Interviewer: The target is the sulfur carrier protein ThiS, from Gammaproteobacteria: MNILVNGLEVSVSGSRLGSILEELGYVNRVLVTAVNGDFVSVQKRDEFEIKSADKIEVLVPMQGG

The starting antibody Fv, numbered sequentially along each chain, is: VH: QVQLQESGPGLVKPSQTLSLTCSFSGFSLDDSDVAVGWIRQPSGKGLEWLAYIDYDADTHYNPSLKSRLTISKDTSKNQVSLKITSVTAADTAVYFCARATDEGFDYWGQGTLVTVSS VL: DIQMTQSTSSLSASVGDRVTITCRASQRVSKVVAWYQQKPGKAVKLLIYYENKLHSGVPSRFSGSGSGTDYTLTISSLQQEDFATYFCQQLYGYPHTFGQGTKLEIK

Computed backbone of the complex, before any changes:
Amino acid sequence: MNILVNGLEVSVSGSRLGSILEELGYVNRVLVTAVNGDFVSVQKRDEFEIKSADKIEVLVPMQGG
Amino acid sequence: QVQLQESGPGLVKPSQTLSLTCSFSGFSLDDSDVAVGWIRQPSGKGLEWLAYIDYDADTHYNPSLKSRLTISKDTSKNQVSLKITSVTAADTAVYFCARATDEGFDYWGQGTLVTVSS
Amino acid sequence: DIQMTQSTSSLSASVGDRVTITCRASQRVSKVVAWYQQKPGKAVKLLIYYENKLHSGVPSRFSGSGSGTDYTLTISSLQQEDFATYFCQQLYGYPHTFGQGTKLEIK
Repeated sequence: MNILVNGLEVSVSGSRLGSILEELGYVNRVLVTAVNGDFVSVQKRDEFEIKSADKIEVLVPMQGG
Repeated sequence: QVQLQESGPGLVKPSQTLSLTCSFSGFSLDDSDVAVGWIRQPSGKGLEWLAYIDYDADTHYNPSLKSRLTISKDTSKNQVSLKITSVTAADTAVYFCARATDEGFDYWGQGTLVTVSS
Repeated sequence: DIQMTQSTSSLSASVGDRVTITCRASQRVSKVVAWYQQKPGKAVKLLIYYENKLHSGVPSRFSGSGSGTDYTLTISSLQQEDFATYFCQQLYGYPHTFGQGTKLEIK
């Protein structure tokens, strides 16, 4: 399915937010995630269904250089 | 219960290395959903984020201080350490360690004062 | 860096007052804003995250609002224990900066 991640259109095979994050390489770090402007906690990501054209924001608050 | 506690030297002379330890309980850094970081506050001033370390030991530093900072962890002891080299009076502050999650810094220690003075 | 500005450094109020503390980001931060309470000699407490979500154990008199660059923390009926310094923080962009704080003092 096609979705938006941080404003970029991507094609993913998963349907749950947790699985999609793993598919896109967002692993082993603290993330802040929202879907269509609504916060989704880390505990709810594996059960949260994503639909075609959903807008996902993924932020790594502790990422740095 | 999540708890964090800082320990440090209290007084450090200029040009020396400041070493701080955060001891925590109620969670483990082998959980990919959490990290531990350091924040400082000079007297009467705001909060300044210094560094954090996550589950896979990735380290992240405030760019303005990066050349002087080293963060490390000992997961078996539930400890995180911070070193600041070449300290000056500008490094005098209360130093906090805190747990980070997708909410932000959700649990903090009470802080430890470090004074840099001759 | 994204600057977080709390235009009021000190605010006086009485028990029972409704208090609003503001924070402005130098660019859009998409509601990824947290609020903290600091009292002398005590651990800093997270109050609000993601603009308006209440952290566990925080009294319901605390609330957050805002969007884009403008964010507020509101205390609906001020209590004696609420006299403290309040910080906002953005977690939208790296580095994740704090506001300079607003000290809430007894009138």

Designer: All structures and binding changes here are computed predictions, not measurements.

Interviewer: What does heavy Ala100Phe do in CDR-H3?

Designer: It is predicted to boost binding greatly and becomes the current lead. Alanine only grazes target Val30, whereas phenylalanine rests against target Val30 and Pro61, probably filling a hydrophobic gap. Heavy Tyr52 also gains a hydrogen bond to the backbone of target Pro61.

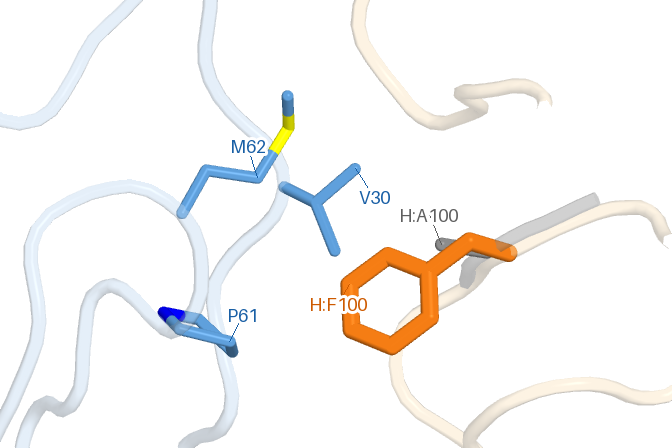
Heavy Ala100Phe near target Val30, Pro61 and Met62, with the old side chain gray, the new orange and the target blue. Here and below, any dashes link polar atoms that lie close in one sampled model; the text goes by what most predictions agree on, which may be fewer bonds.

Interviewer: What about heavy Tyr55Ser/light Tyr94Gly?

Designer: That variant is a poorer predicted binder and is dropped. In CDR-H2, serine loses the tyrosine's packing and hydrogen bond with target Asn28. In CDR-L3, glycine gives up contact with target Gly64. This trial alone cannot apportion the loss.

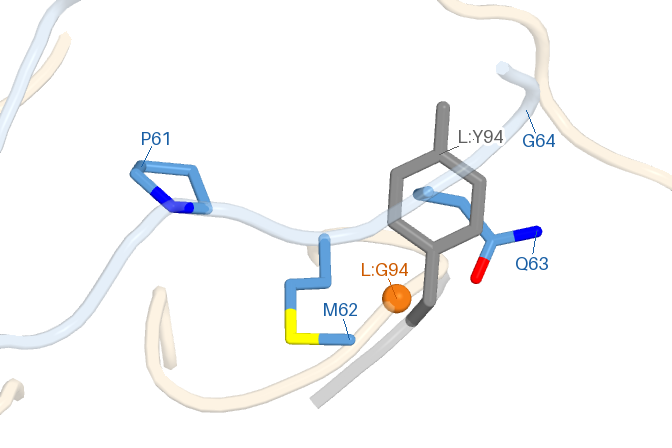
Light Tyr94Gly beside target Pro61 through Gly64.

Interviewer: And heavy Ala35Leu/light Tyr50Trp?

Designer: The pair is predicted to diminish binding sharply, so neither stays. The CDR-H1 leucine meets target Val30 instead of Met62, while the CDR-L2 tryptophan keeps the tyrosine's contacts with target Val32, Ala34 and Phe39. Contacts elsewhere disappear, including heavy Asp33 with target Val42, so the added bulk may disturb the fit.

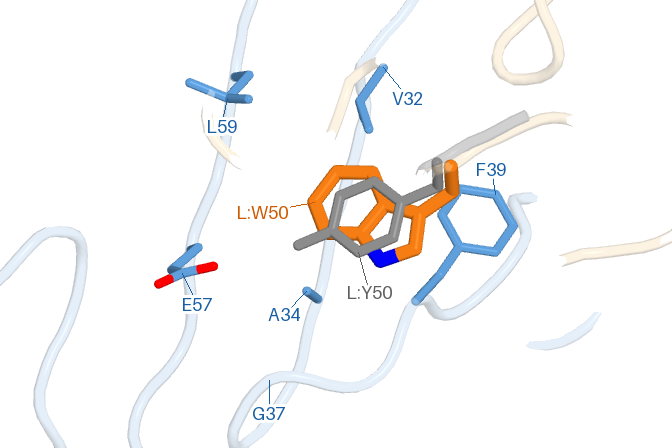
Light Tyr50Trp with target Val32, Ala34 and Phe39.

Interviewer: How does light His96Pro fare in CDR-L3?

Designer: It gives a better predicted binder, now the current lead. Histidine lies against target Pro61 and hydrogen-bonds to its backbone. Proline meets target Met62 instead, and heavy Trp49 and light Tyr94 join it there. Other contacts with that methionine vanish, but the new nonpolar surroundings may suit it better.

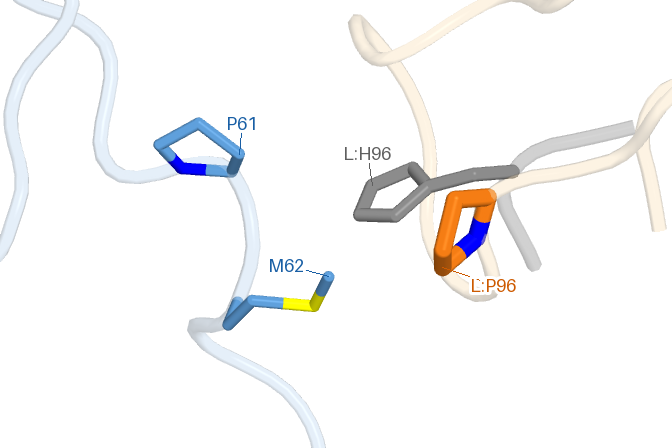
Light His96Pro beside target Pro61 and Met62.

Interviewer: What happens with heavy Tyr55Ser alone?

Designer: Predicted binding is essentially unchanged, and tyrosine stays. Serine hardly reaches target Asn28, where the ring rests, and heavy Asp54 loses its salt bridge to target Arg29. Neither contact seems decisive here.

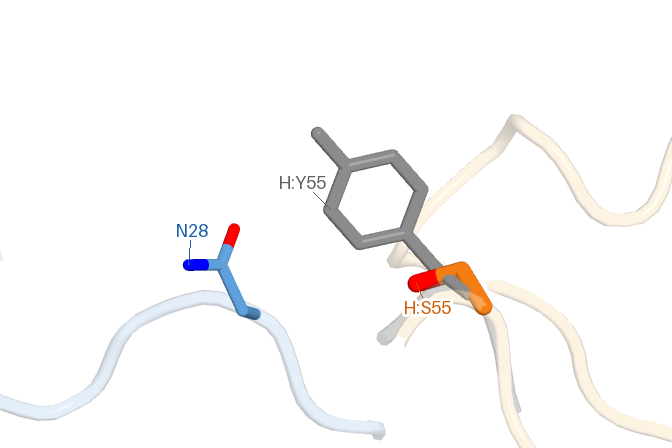
Heavy Tyr55Ser near target Asn28.

Interviewer: And heavy Asp56Asn/light Tyr94Ala?

Designer: Together they are predicted to diminish binding, and the current lead stands. The CDR-H2 asparagine keeps contact with target Asn28 and adds a hydrogen bond to its backbone. Alanine retains target Met62 but lacks the tyrosine's reach to Gly64 and Gly65. Heavy Asp54 and Asp58 also lose their salt bridges to target Arg29, and new backbone hydrogen bonds from CDR-L3 apparently fail to compensate.

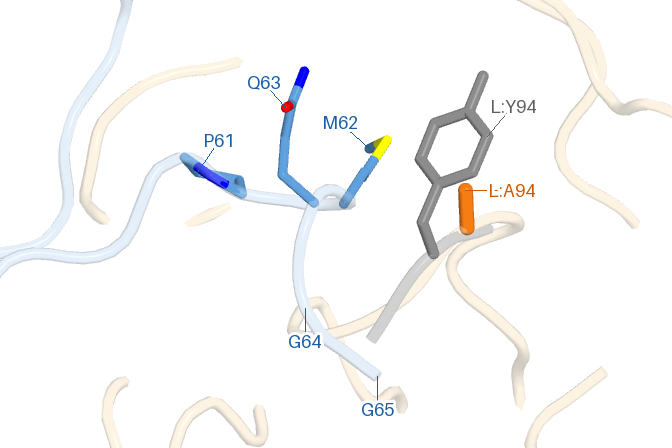
Light Tyr94Ala alongside target Pro61 through Gly65.

Interviewer: What does light Tyr94Gly do by itself?

Designer: It makes a poorer predicted binder and is set aside. Tyrosine lies along target Met62, Gly64 and Gly65, while glycine merely brushes Met62. The salt bridges to target Arg29 disappear too. Every variant lacking this ring fares worse, suggesting that it helps seat the target's tail.

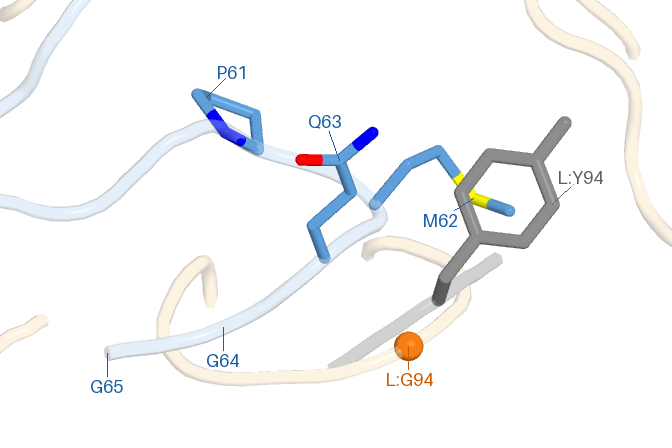
Light Tyr94Gly alongside target Pro61 through Gly65.

Interviewer: How about heavy Phe100Arg?

Designer: It is predicted to diminish binding greatly, so phenylalanine remains. Arginine keeps target Pro61 but loses the ring's contacts with Val30 and Met62. A flexible, charged side chain is probably ill suited to this nonpolar patch, which alanine seems too small to fill.

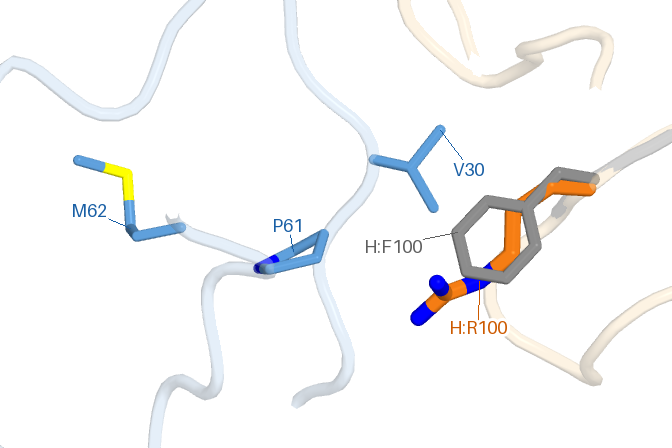
Heavy Phe100Arg with target Val30, Pro61 and Met62.

Interviewer: And heavy Asp33Glu in CDR-H1?

Designer: Predicted binding holds level, and the edit is not kept. Either acidic side chain sits against target Val42, so the extra length appears to add little.

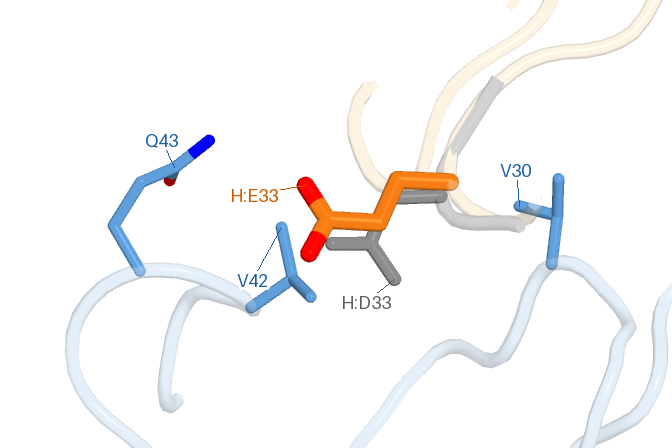
Heavy Asp33Glu near target Val30, Val42 and Gln43.

Interviewer: What comes of heavy Tyr52Val/His60Ser in CDR-H2?

Designer: The pair is predicted to boost binding, and both enter the current lead. Valine touches target Met62 as tyrosine does. Serine preserves histidine's packing and backbone hydrogen bond with that methionine, but lets go of target Gln63 and Gly64. With no contact gained, the contacts do not explain the improvement.

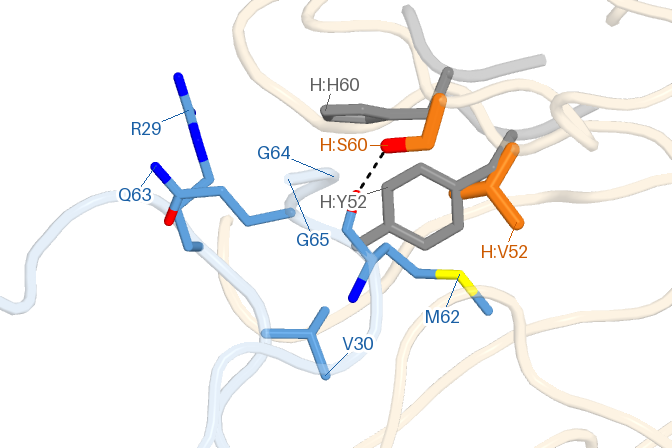
Heavy Tyr52Val/His60Ser with target Arg29, Val30 and Met62 through Gly65.

Interviewer: What about heavy Phe105Ile in CDR-H3?

Designer: The result is a far poorer predicted binder, so phenylalanine stays. Its ring presses against target Met62, whereas isoleucine finds no lasting contact. Heavy Trp49 and Ser60 also stop packing against that methionine, and heavy Phe100 loses target Val30. The ring may support the whole pocket.

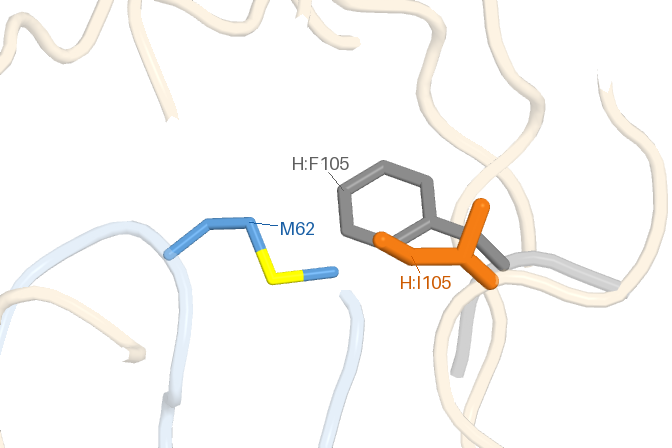
Heavy Phe105Ile beside target Met62.

Interviewer: And heavy Asp56Ala?

Designer: Predicted binding scarcely moves, leaving the current lead in place. Both aspartate and alanine only skim target Asn28, so this charge appears dispensable.

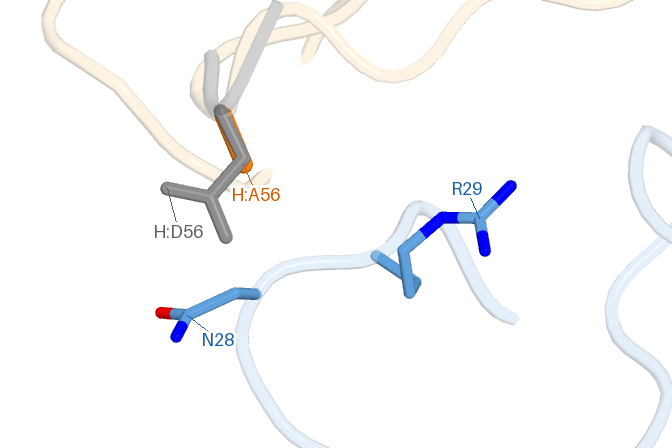
Heavy Asp56Ala near target Asn28 and Arg29.

Interviewer: How does heavy Asp102Met fare in CDR-H3?

Designer: It is predicted to diminish binding severely and is discarded. Aspartate nestles against target Phe39 and Val42, hydrogen-bonds to the Val42 backbone and forms a salt bridge with target Arg45. Methionine cannot supply that polar chemistry, which may explain the loss. However, the variant cannot be placed reliably on the target, so its contacts are unknown.

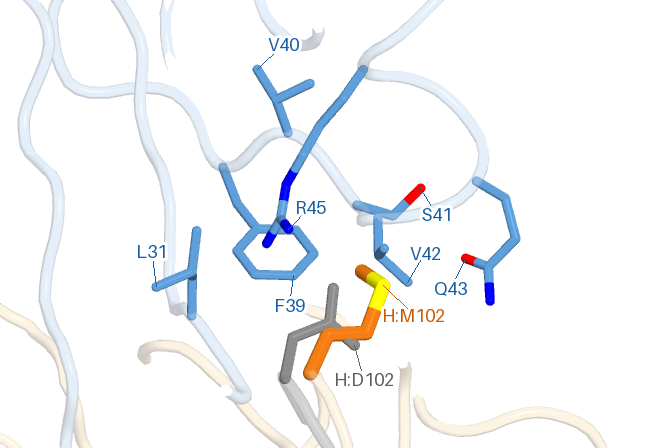
Heavy Asp102Met laid onto the earlier design's pose, with target Phe39, Val42 and Arg45.

Interviewer: What if heavy Val52Tyr restores the tyrosine?

Designer: Predicted binding is about the same, and valine stays. Both residues contact target Met62. This suggests that the earlier paired gain owes more to heavy His60Ser.

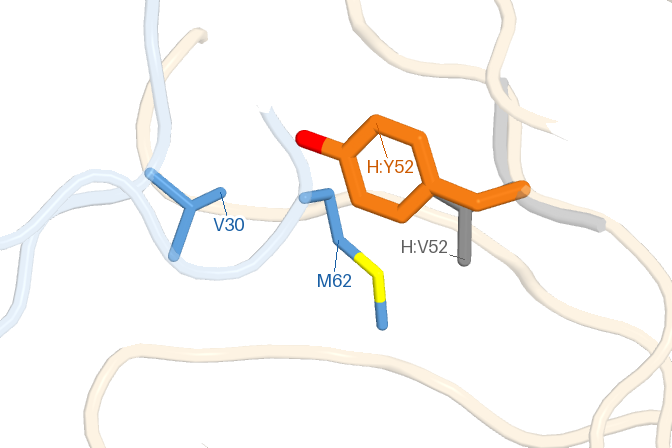
Heavy Val52Tyr with target Val30 and Met62.

Interviewer: And heavy Asp56Asn on its own?

Designer: It makes no clear difference to predicted binding and is not adopted. Aspartate's faint contact with target Asn28 fades with asparagine. That points to light Tyr94Ala as the likelier cause of their joint loss, although the background differs.

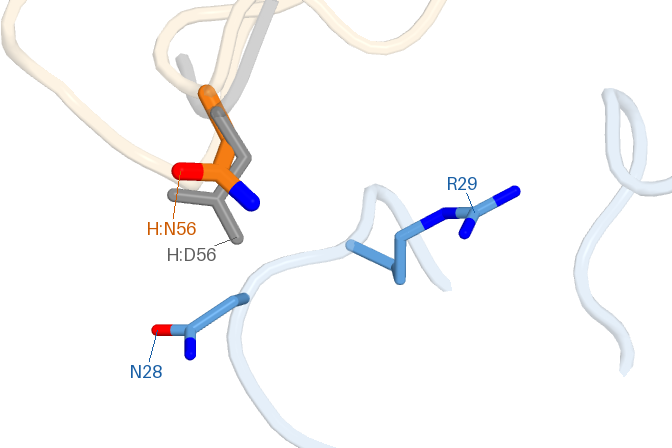
Heavy Asp56Asn near target Asn28 and Arg29.

Interviewer: What does light Leu91Tyr/Pro96Leu do in CDR-L3?

Designer: It yields a much poorer predicted binder, and neither edit is kept. Tyrosine trades leucine's glancing contact with target Pro61 for packing against target Val32. Replacing proline removes its contact with target Met62, which heavy Trp49 and Phe105 also lose. A disrupted methionine pocket is plausible, though either edit could be responsible.

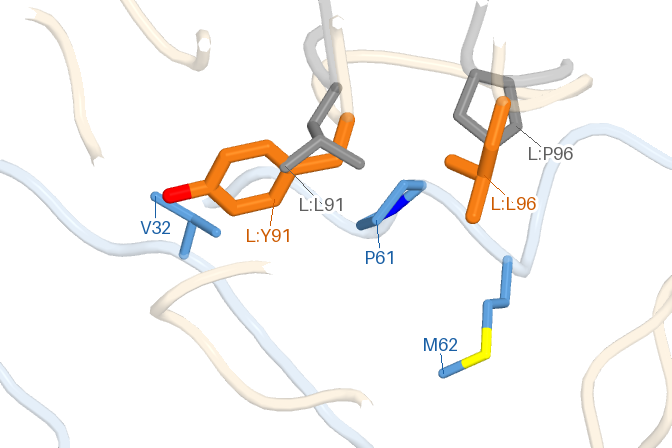
Light Leu91Tyr/Pro96Leu with target Val32, Pro61 and Met62.

Interviewer: And heavy Val34Ile in CDR-H1?

Designer: Predicted binding stays similar, so valine remains. Each side chain only brushes target Val30, and the added methyl group seems to find nothing useful.

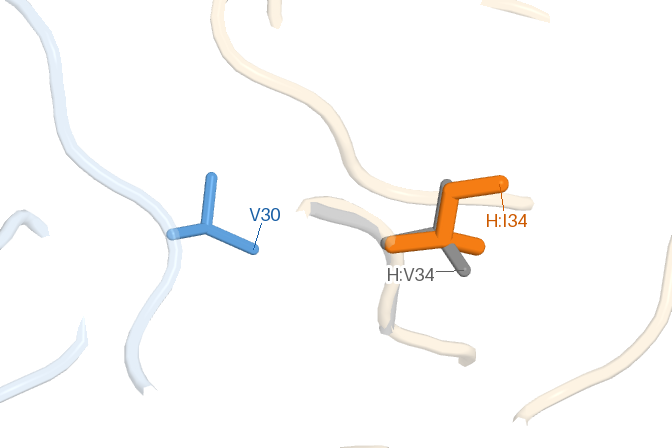
Heavy Val34Ile near target Val30.

Interviewer: Which design ranks highest overall?

Designer: The one carrying heavy Tyr52Val/His60Ser/Ala100Phe and light His96Pro. It is a far better predicted binder than the start, with a confidently modelled interface: VH: QVQLQESGPGLVKPSQTLSLTCSFSGFSLDDSDVAVGWIRQPSGKGLEWLAVIDYDADTSYNPSLKSRLTISKDTSKNQVSLKITSVTAADTAVYFCARFTDEGFDYWGQGTLVTVSS VL: DIQMTQSTSSLSASVGDRVTITCRASQRVSKVVAWYQQKPGKAVKLLIYYENKLHSGVPSRFSGSGSGTDYTLTISSLQQEDFATYFCQQLYGYPPTFGQGTKLEIK

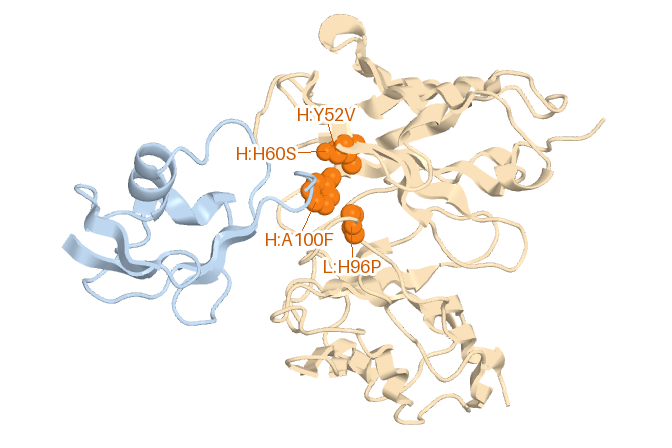
The final complex, with the target pale blue, the binder pale orange and side chains differing from the start as orange spheres.

Interviewer: What does this target want from a binder?

Designer: The predictions favor a nonpolar enclosure for target Val30, Pro61 and Met62, with aromatic rings at heavy 100 and 105 and proline at light 96. They also favor tyrosine at light 94 along the target's tail, aspartate at heavy 102 facing target Val42 and Arg45, and probably a small polar serine at heavy 60.

Heavy 33, 34, 52, 55 and 56 tolerate the single edits tried. The predictions argue against arginine at heavy 100, methionine at heavy 102, and removing the rings at heavy 105 or light 94. Extra bulk at heavy 35 with light 50, or at light 91 with light 96, is also disfavored, though that evidence comes only from paired edits.